Mutating an antibody Fv against a DUF3592 protein

The target was a DUF3592 domain-containing protein from Mycolicibacterium moriokaense.

Target sequence: MVLLLLGALALLAAPWIRRRRGIGSDWVQGQLLVTGVSPRPDETGEQFVTVTGVINGPTVNEHVVYQQLAIDVDHWPTMGQLFPVMYKPSNPDNWTFAPSQG

Starting Fv, numbered sequentially along each chain: VH: EVQLVESGGGLVQPGGSLRLSCAASGFTLSDYPIHWVRQAPGKGLEWVAYILPKIDYTSYADSVKGRFTISADTSKNTAYLQMNSLRAEDTAVYYCAREVSVILAGWYFGYWGQGTLVTVSS VL: DIQMTQSPSSLSASVGDRVTITCRASQSIKKFLAWYQQKPGKAPKLLIYSASTLQSGVPSRFSGSGSGTDFTLTISSLQPEDFATYYCQQAYSDPYTFGQGTKVEIK

Predicted structure:
Amino acid sequence: MVLLLLGALALLAAPWIRRRRGIGSDWVQGQLLVTGVSPRPDETGEQFVTVTGVINGPTVNEHVVYQQLAIDVDHWPTMGQLFPVMYKPSNPDNWTFAPSQG
Amino acid sequence: EVQLVESGGGLVQPGGSLRLSCAASGFTLSDYPIHWVRQAPGKGLEWVAYILPKIDYTSYADSVKGRFTISADTSKNTAYLQMNSLRAEDTAVYYCAREVSVILAGWYFGYWGQGTLVTVSS
Amino acid sequence: DIQMTQSPSSLSASVGDRVTITCRASQSIKKFLAWYQQKPGKAPKLLIYSASTLQSGVPSRFSGSGSGTDFTLTISSLQPEDFATYYCQQAYSDPYTFGQGTKVEIK
């Protein structure tokens, strides 16, 4: 399980590493497992969601995080989703959703 | 309502410098990748750069690498494009753009500013 | 870098026509493909993302299909407001390249 996840993370990171030589920082790739999502509102357009989850990566195991952000209700996240993320090993609360696969 | 407003375009001589701004409202800038896309007069669209403001991660098109620097000031909810060593081929309308959603697998440009014109000419 | 090639570069059509525009990627981009509409003097407008998902507020006469390397935008019954230039864009990896555009003109 862990080896397959680490292998997938390495594949996701490879294009970024090759293109970012000499410019990058000590960010690493991880995976966010969504463990909680605020209810989807009935309104249209962008609405605030609170996403809670755990980040797994080379330097962390099940590091709990949350994020509040505006998301269009048509793209509301669901519990159990996995998202690629980038995080700082020194402070994994500093994280962001990763760019698309490459 | 999500809005992006570009500013800072103008006429500049080759070899000169110019700084573009992209003021964001209706969302928190640090939550989204911010892109610059340009369009030379009568030509198609060309992606230029993006920044992940939260972690200050940047990526550039080869045509601008080493000359342009994208940055963000999250306290002002504003992204910037510093353009140095400008060339005639950099003449374009410069748009800033935000993705539809960071949780989609792909990043698609759902929100665009009105654009700001940069003209590089002697 | 992933090259995006649109066909045709331009076309003339009448109101009510079915219009088809194709986009080919130089390598597989799975379904990471968007279509944009641009009118003169305006910013591009997102029509379709993830190859086939219609953006909110876009009329249902627009549809997208394809995966891998070959993608199609279809306008089922062309309307007067649809005369514009259309661009595809790959969202698979940076640089997030665009096709060269397809201009749709009144016949």

All structures and mutation effects here were computed predictions, not measurements.

Trial 1 combined VH W107N with VL Y92L and Y96Q. Trp107 had rested on target Ala98 and Pro99, Tyr92 on Gly102, and Tyr96 had grazed Pro99. The variant scored level with the start, which remained the running best. In a shifted pose, Leu92 still met Gly102, Asn107 brushed Ser100 and Gln96 had no steady partner, so these aromatics seemed dispensable at this stage.

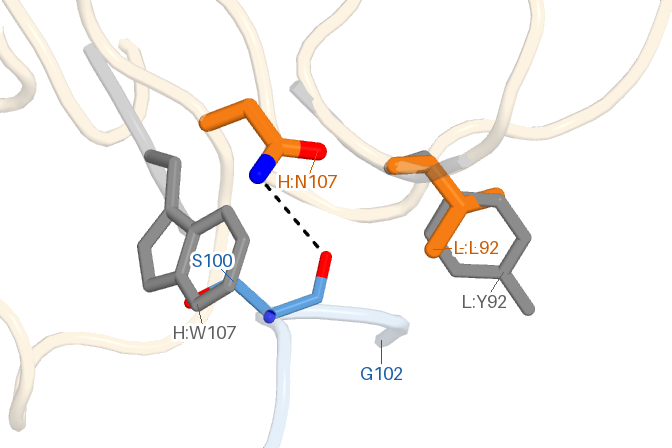
VL Y92L and VH W107N near target Ser100 and Gly102, with old side chains gray, new ones orange and target residues blue. In every panel, a dashed line is a polar contact in that particular model; the text follows the consensus of the predictions, so the two can differ.

Trial 2 tried VH Y57R and R98H with VL S93Y. Tyr57 had lain against target Arg20, Trp27 and Met86, Arg98 had formed a salt bridge with Glu46, and Ser93 had skimmed Arg19 and Gln101. The modelled interface deteriorated, and no reliable pose emerged. Mostly neutral histidine would replace that salt bridge poorly, and arginine at 57 might repel target Arg20.

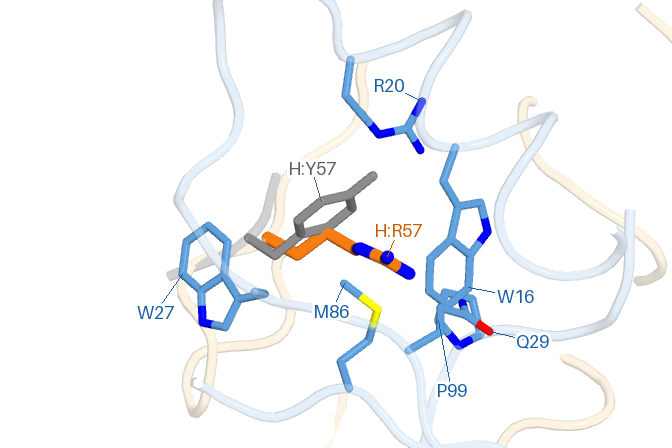
VH Y57R overlaid on the earlier pose, near target Arg20, Trp27 and Met86.

Trial 3 paired VH K54M with VL S93V, at the lightly engaged Ser93. Lys54 had hydrogen-bonded to target Gln67 and the backbone of Trp95. The pair was predicted to weaken binding, and its placement was uncertain. Methionine's side chain cannot donate those bonds, a plausible but unisolated cause.

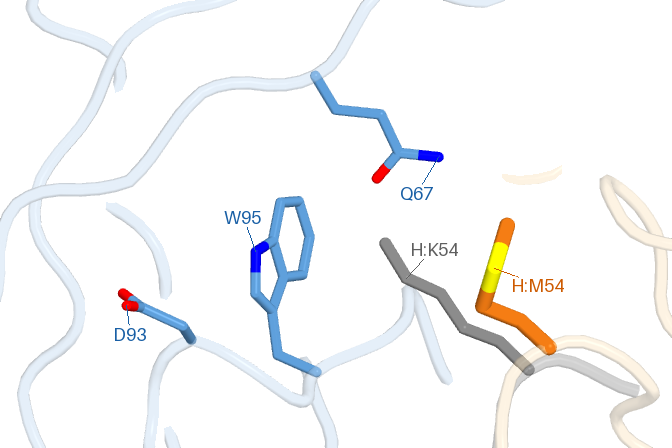
VH K54M beside target Gln67, Asp93 and Trp95.

Trial 4 made VH Y32E and Y57W, replacing a hydrogen bond donor to the target's Ala70 backbone and the ring against Arg20, Trp27 and Met86. It scored below the start, without a dependable structure. Glutamate would normally be unable to donate that bond, and tryptophan may have been too bulky.

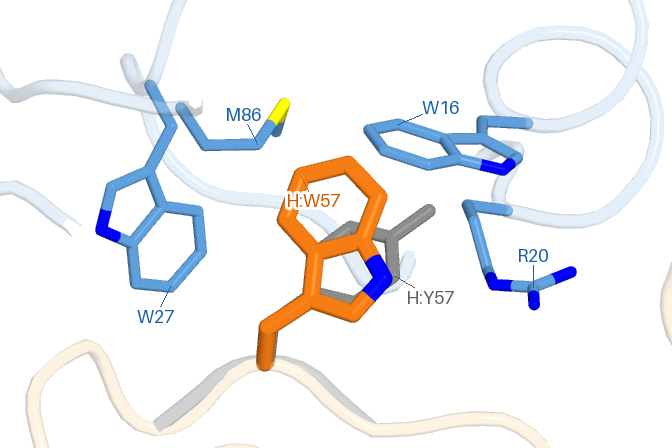
VH Y57W overlaid on the earlier pose, near target Trp16, Arg20, Trp27 and Met86.

Trial 5 brought VH K54R and S101Y. Lys54 had bonded to target Gln67 and Trp95, while Ser101 in CDR-H3 had touched His75. The modelled interface improved, making this the running best. The pose shifted, and Tyr101 settled against target Leu69, Ile71 and Phe97, its backbone bonding to Glu46 and Asp72. Arg54 made only glancing contacts, so the likelier source of the gain was an aromatic ring covering a hydrophobic patch that serine could not.

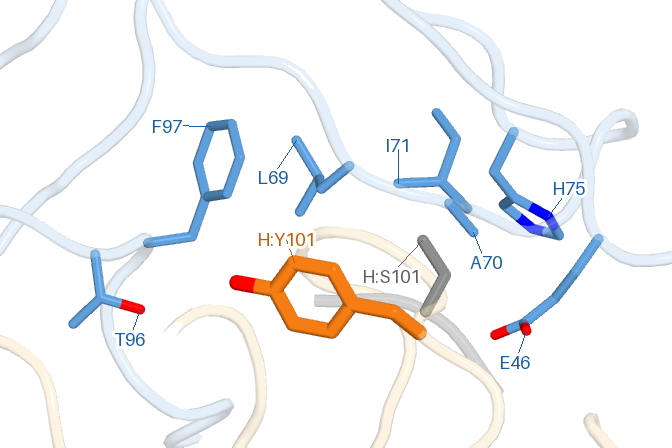
VH S101Y among target Glu46, Leu69, Ile71, His75 and Phe97.

Trial 6 introduced VH D56N and A105N. The Asp56 backbone had bonded to target Ser25, and Ala105 had just reached His75. This was predicted to destabilize the complex. Asn105 gained contacts with target Pro84 and Ser100, but Asn56 disengaged, and in the shifted pose VH Tyr101 lost Leu69 and its bond to Glu46. Those losses may have outweighed the gains.

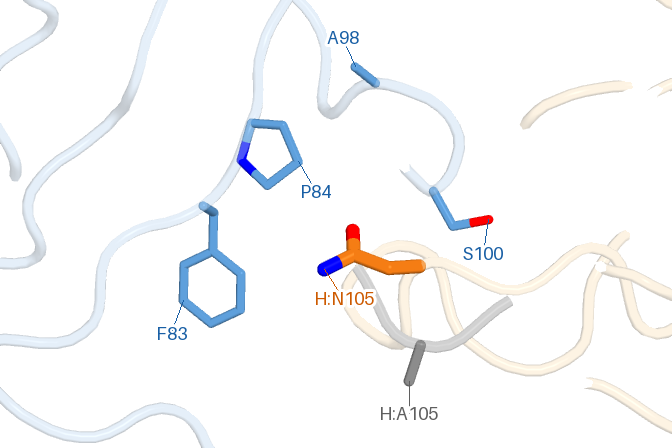
VH A105N near target Phe83, Pro84 and Ser100, with the old binder overlaid on the new pose.

Trial 7 tested VH Y57M and V100L. Tyr57 still lay on target Arg20, Trp27 and Met86, and Val100 grazed Glu46. The variant scored far below the running best and could not be placed with confidence. A longer side chain beside VH Tyr101 might have disturbed the loop, though no contacts were available to show it.

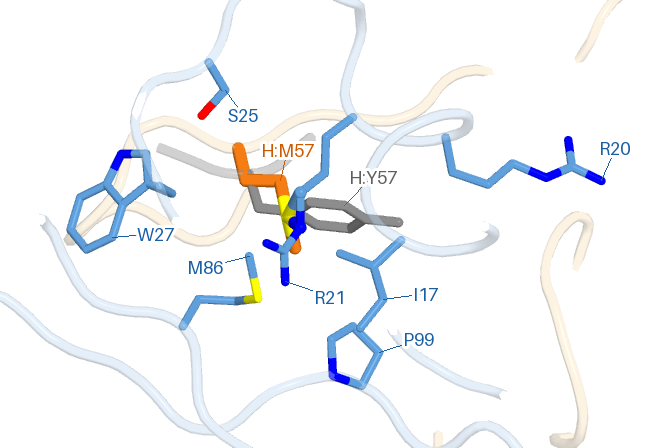
VH Y57M near target Arg20, Trp27 and Met86.

Trial 8 combined VH R54K, Y57M and E99A. Arg54 had loosely met target Gln67, Lys88, Asn94 and Trp95, Tyr57 had kept its usual partners, and Glu99 had grazed Glu46. Together they were predicted to strengthen binding, and all were carried forward. The pose moved: Lys54 bonded to the target's Gln68 backbone, Met57 lay on Trp27 and Thr96, and VH Asp31 and Tyr32 gained Phe48. Ala99 may have relieved repulsion from target Glu46. Methionine was evidently acceptable at 57, which cast suspicion on V100L in trial 7, although the backgrounds differed.

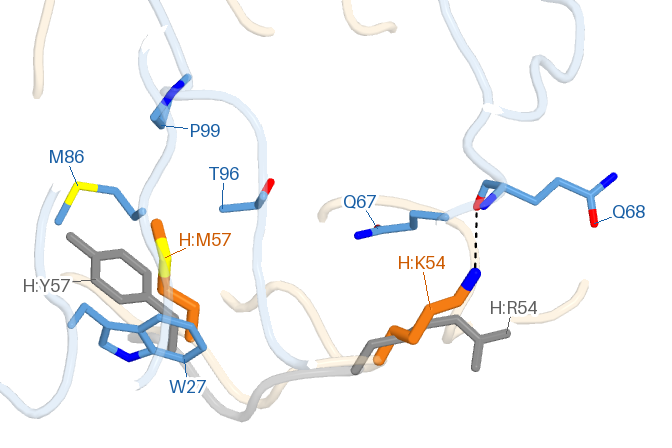
VH Y57M and R54K near target Trp27, Gln68 and Thr96, with the old binder overlaid on the new pose.

Trial 9 paired VH M57V with VL Y92L. Met57 had touched target Trp27 and Thr96, while Tyr92 touched Gly102 and bonded to Ser100 through its backbone. The modelled interface deteriorated sharply, leaving no trustworthy pose. Y92L had been tolerated in trial 1, so short, branched valine failing to reach Trp27 was the likelier explanation.

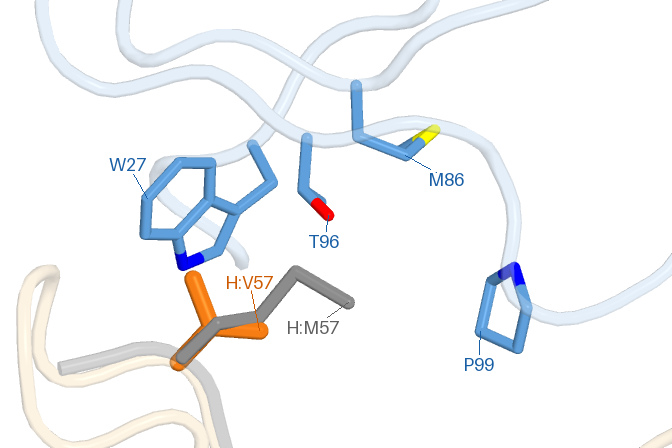
VH M57V overlaid on the earlier pose, near target Trp27, Met86 and Thr96.

Trial 10 made VH D56A and A99F, at residues that had only brushed target Trp27 and Glu46, respectively. It was predicted to diminish binding greatly. Neither replacement gained a firm contact, and the pose shifted, costing the Phe48 contacts and VH Lys54's bond to Gln68. Bulk at 99 or the loss of Asp56 may have reshaped the loops.

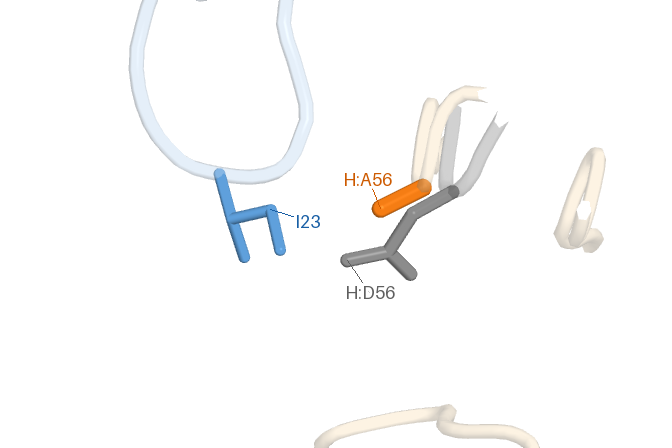
VH D56A near target Ile23, with the old binder overlaid on the new pose.

Trial 11 changed CDR-H2 with VH L52R and I55F. Leu52 had sat on target Thr96, and Ile55 against Trp27, Asn94, Trp95 and Thr96. The result scored far below the running best, with its pose unresolved. This snug, partly aromatic surface probably had little room for a charge or a larger ring.

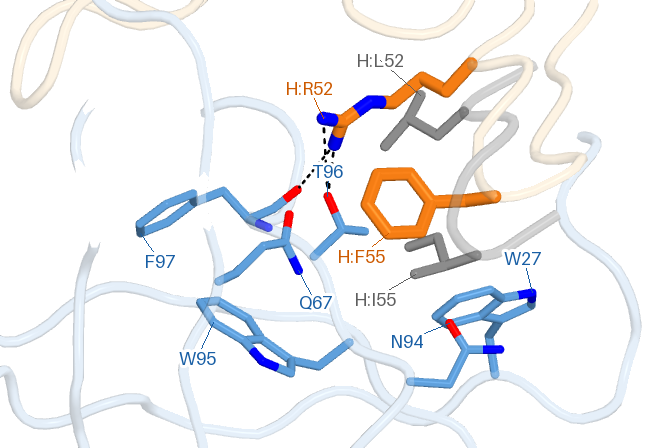
VH I55F and L52R near target Trp27, Asn94, Trp95 and Thr96.

Trial 12 tried VH Y111R and VL S93A. By then Tyr111 only skimmed target Glu46, and Ser93 only skimmed Ser100. Predicted binding was essentially unchanged, and neither mutation was kept. Arg111 formed no steady contact, even with Glu46, and Ala93 stayed marginal, suggesting that both positions were peripheral.

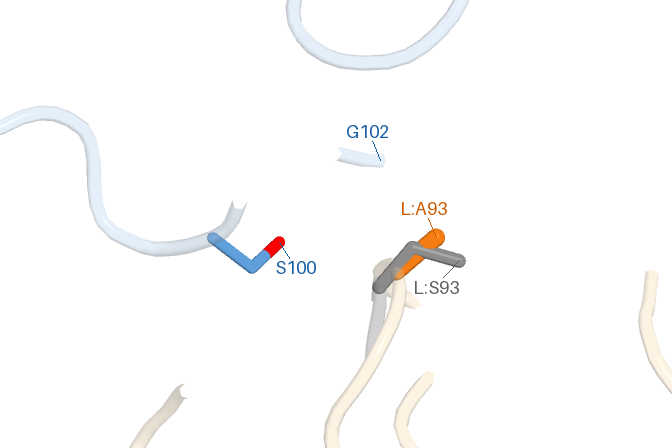
VL S93A beside target Ser100 and Gly102.

Trial 13 repeated VH Y111R, now with VL D94E. Tyr111 had grazed target Glu46, and Asp94, initially paired with Arg19, no longer had a steady partner. This combination was predicted to boost binding and became the running best. Arg111 again made no lasting contact, whereas Glu94 lay against target Arg20. Given trial 12, D94E probably supplied the gain, its extra carbon extending an acid toward the target's arginine-rich stretch, though no salt bridge was modelled for it.

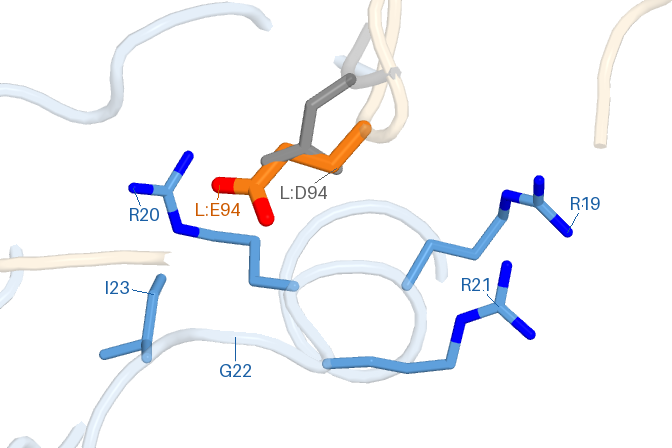
VL D94E beside target Arg19, Arg20 and Arg21.

Trial 14 combined VH D31N and R98S. Asp31 had leaned on target Phe48, and Arg98 still held the salt bridge to Glu46. The mutations were predicted to destabilize the complex severely. Ser98 lost the target, Asn31 merely brushed Gln68, and VH Tyr32 and Tyr101 also lost contacts. As in trial 2, removing the bridge was a likely cause, though never tested alone.

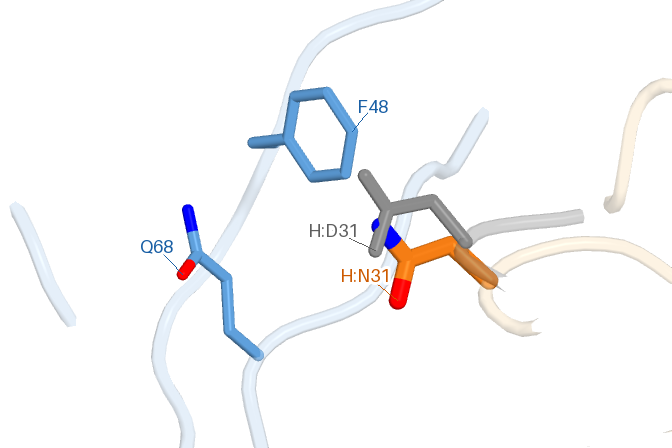
VH D31N near target Phe48 and Gln68.

Trial 15 made VH Y32K, L52F and L104F. Tyr32 had covered target Phe48 and Ala70, Leu52 had met Thr96, and Leu104 had nestled against Phe83, Pro84, Ala98 and Gln101. The modelled interface deteriorated badly. In a different pose, Lys32 was disengaged, Phe52 touched target Thr96 and Pro99, and Phe104 moved to Val51, Pro77 and Phe83, losing the backbone bond to Gln101. The new rings found hydrophobic partners, but apparently at the expense of the overall fit.

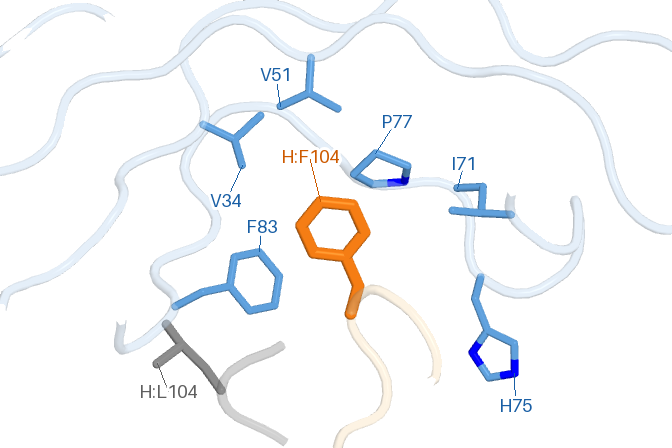
VH L104F near target Val51, Pro77 and Phe83, with the old binder overlaid on the new pose.

The best design overall came from trial 13 and carried VH Y57M, E99A, S101Y and Y111R with VL D94E. It scored far above the start, with a confidently modelled interface.

Final sequence: VH: EVQLVESGGGLVQPGGSLRLSCAASGFTLSDYPIHWVRQAPGKGLEWVAYILPKIDMTSYADSVKGRFTISADTSKNTAYLQMNSLRAEDTAVYYCARAVYVILAGWYFGRWGQGTLVTVSS VL: DIQMTQSPSSLSASVGDRVTITCRASQSIKKFLAWYQQKPGKAPKLLIYSASTLQSGVPSRFSGSGSGTDFTLTISSLQPEDFATYYCQQAYSEPYTFGQGTKVEIK

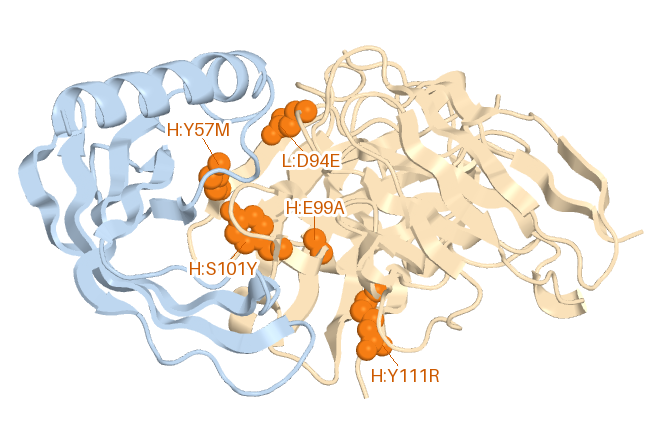
The final complex, with the target pale blue, the binder pale orange and side chains differing from the start as orange spheres.

The predictions favored a hydrophobic CDR-H3 on this target: an aromatic at VH 101 against target Leu69, Ile71 and Phe97, with aliphatic Ile103 and Leu104 around target Phe83. In CDR-H2, they favored Leu52, Ile55 and a flexible Met57 on the target's Trp27 and Thr96 surface, plus a hydrogen bond donor at 54. VH Tyr32 suited target Phe48 and Ala70. The preferred charges were VH Arg98 opposite target Glu46 and VL Glu94 near target Arg20.

The changes to avoid, all inferred from combined mutations, were removing VH Arg98 or Asp56, putting a charge at VH 32, placing arginine, tryptophan or valine at VH 57, and enlarging VH 52, 55, 100 or 104. At VH 99, small neutral alanine was the favored choice.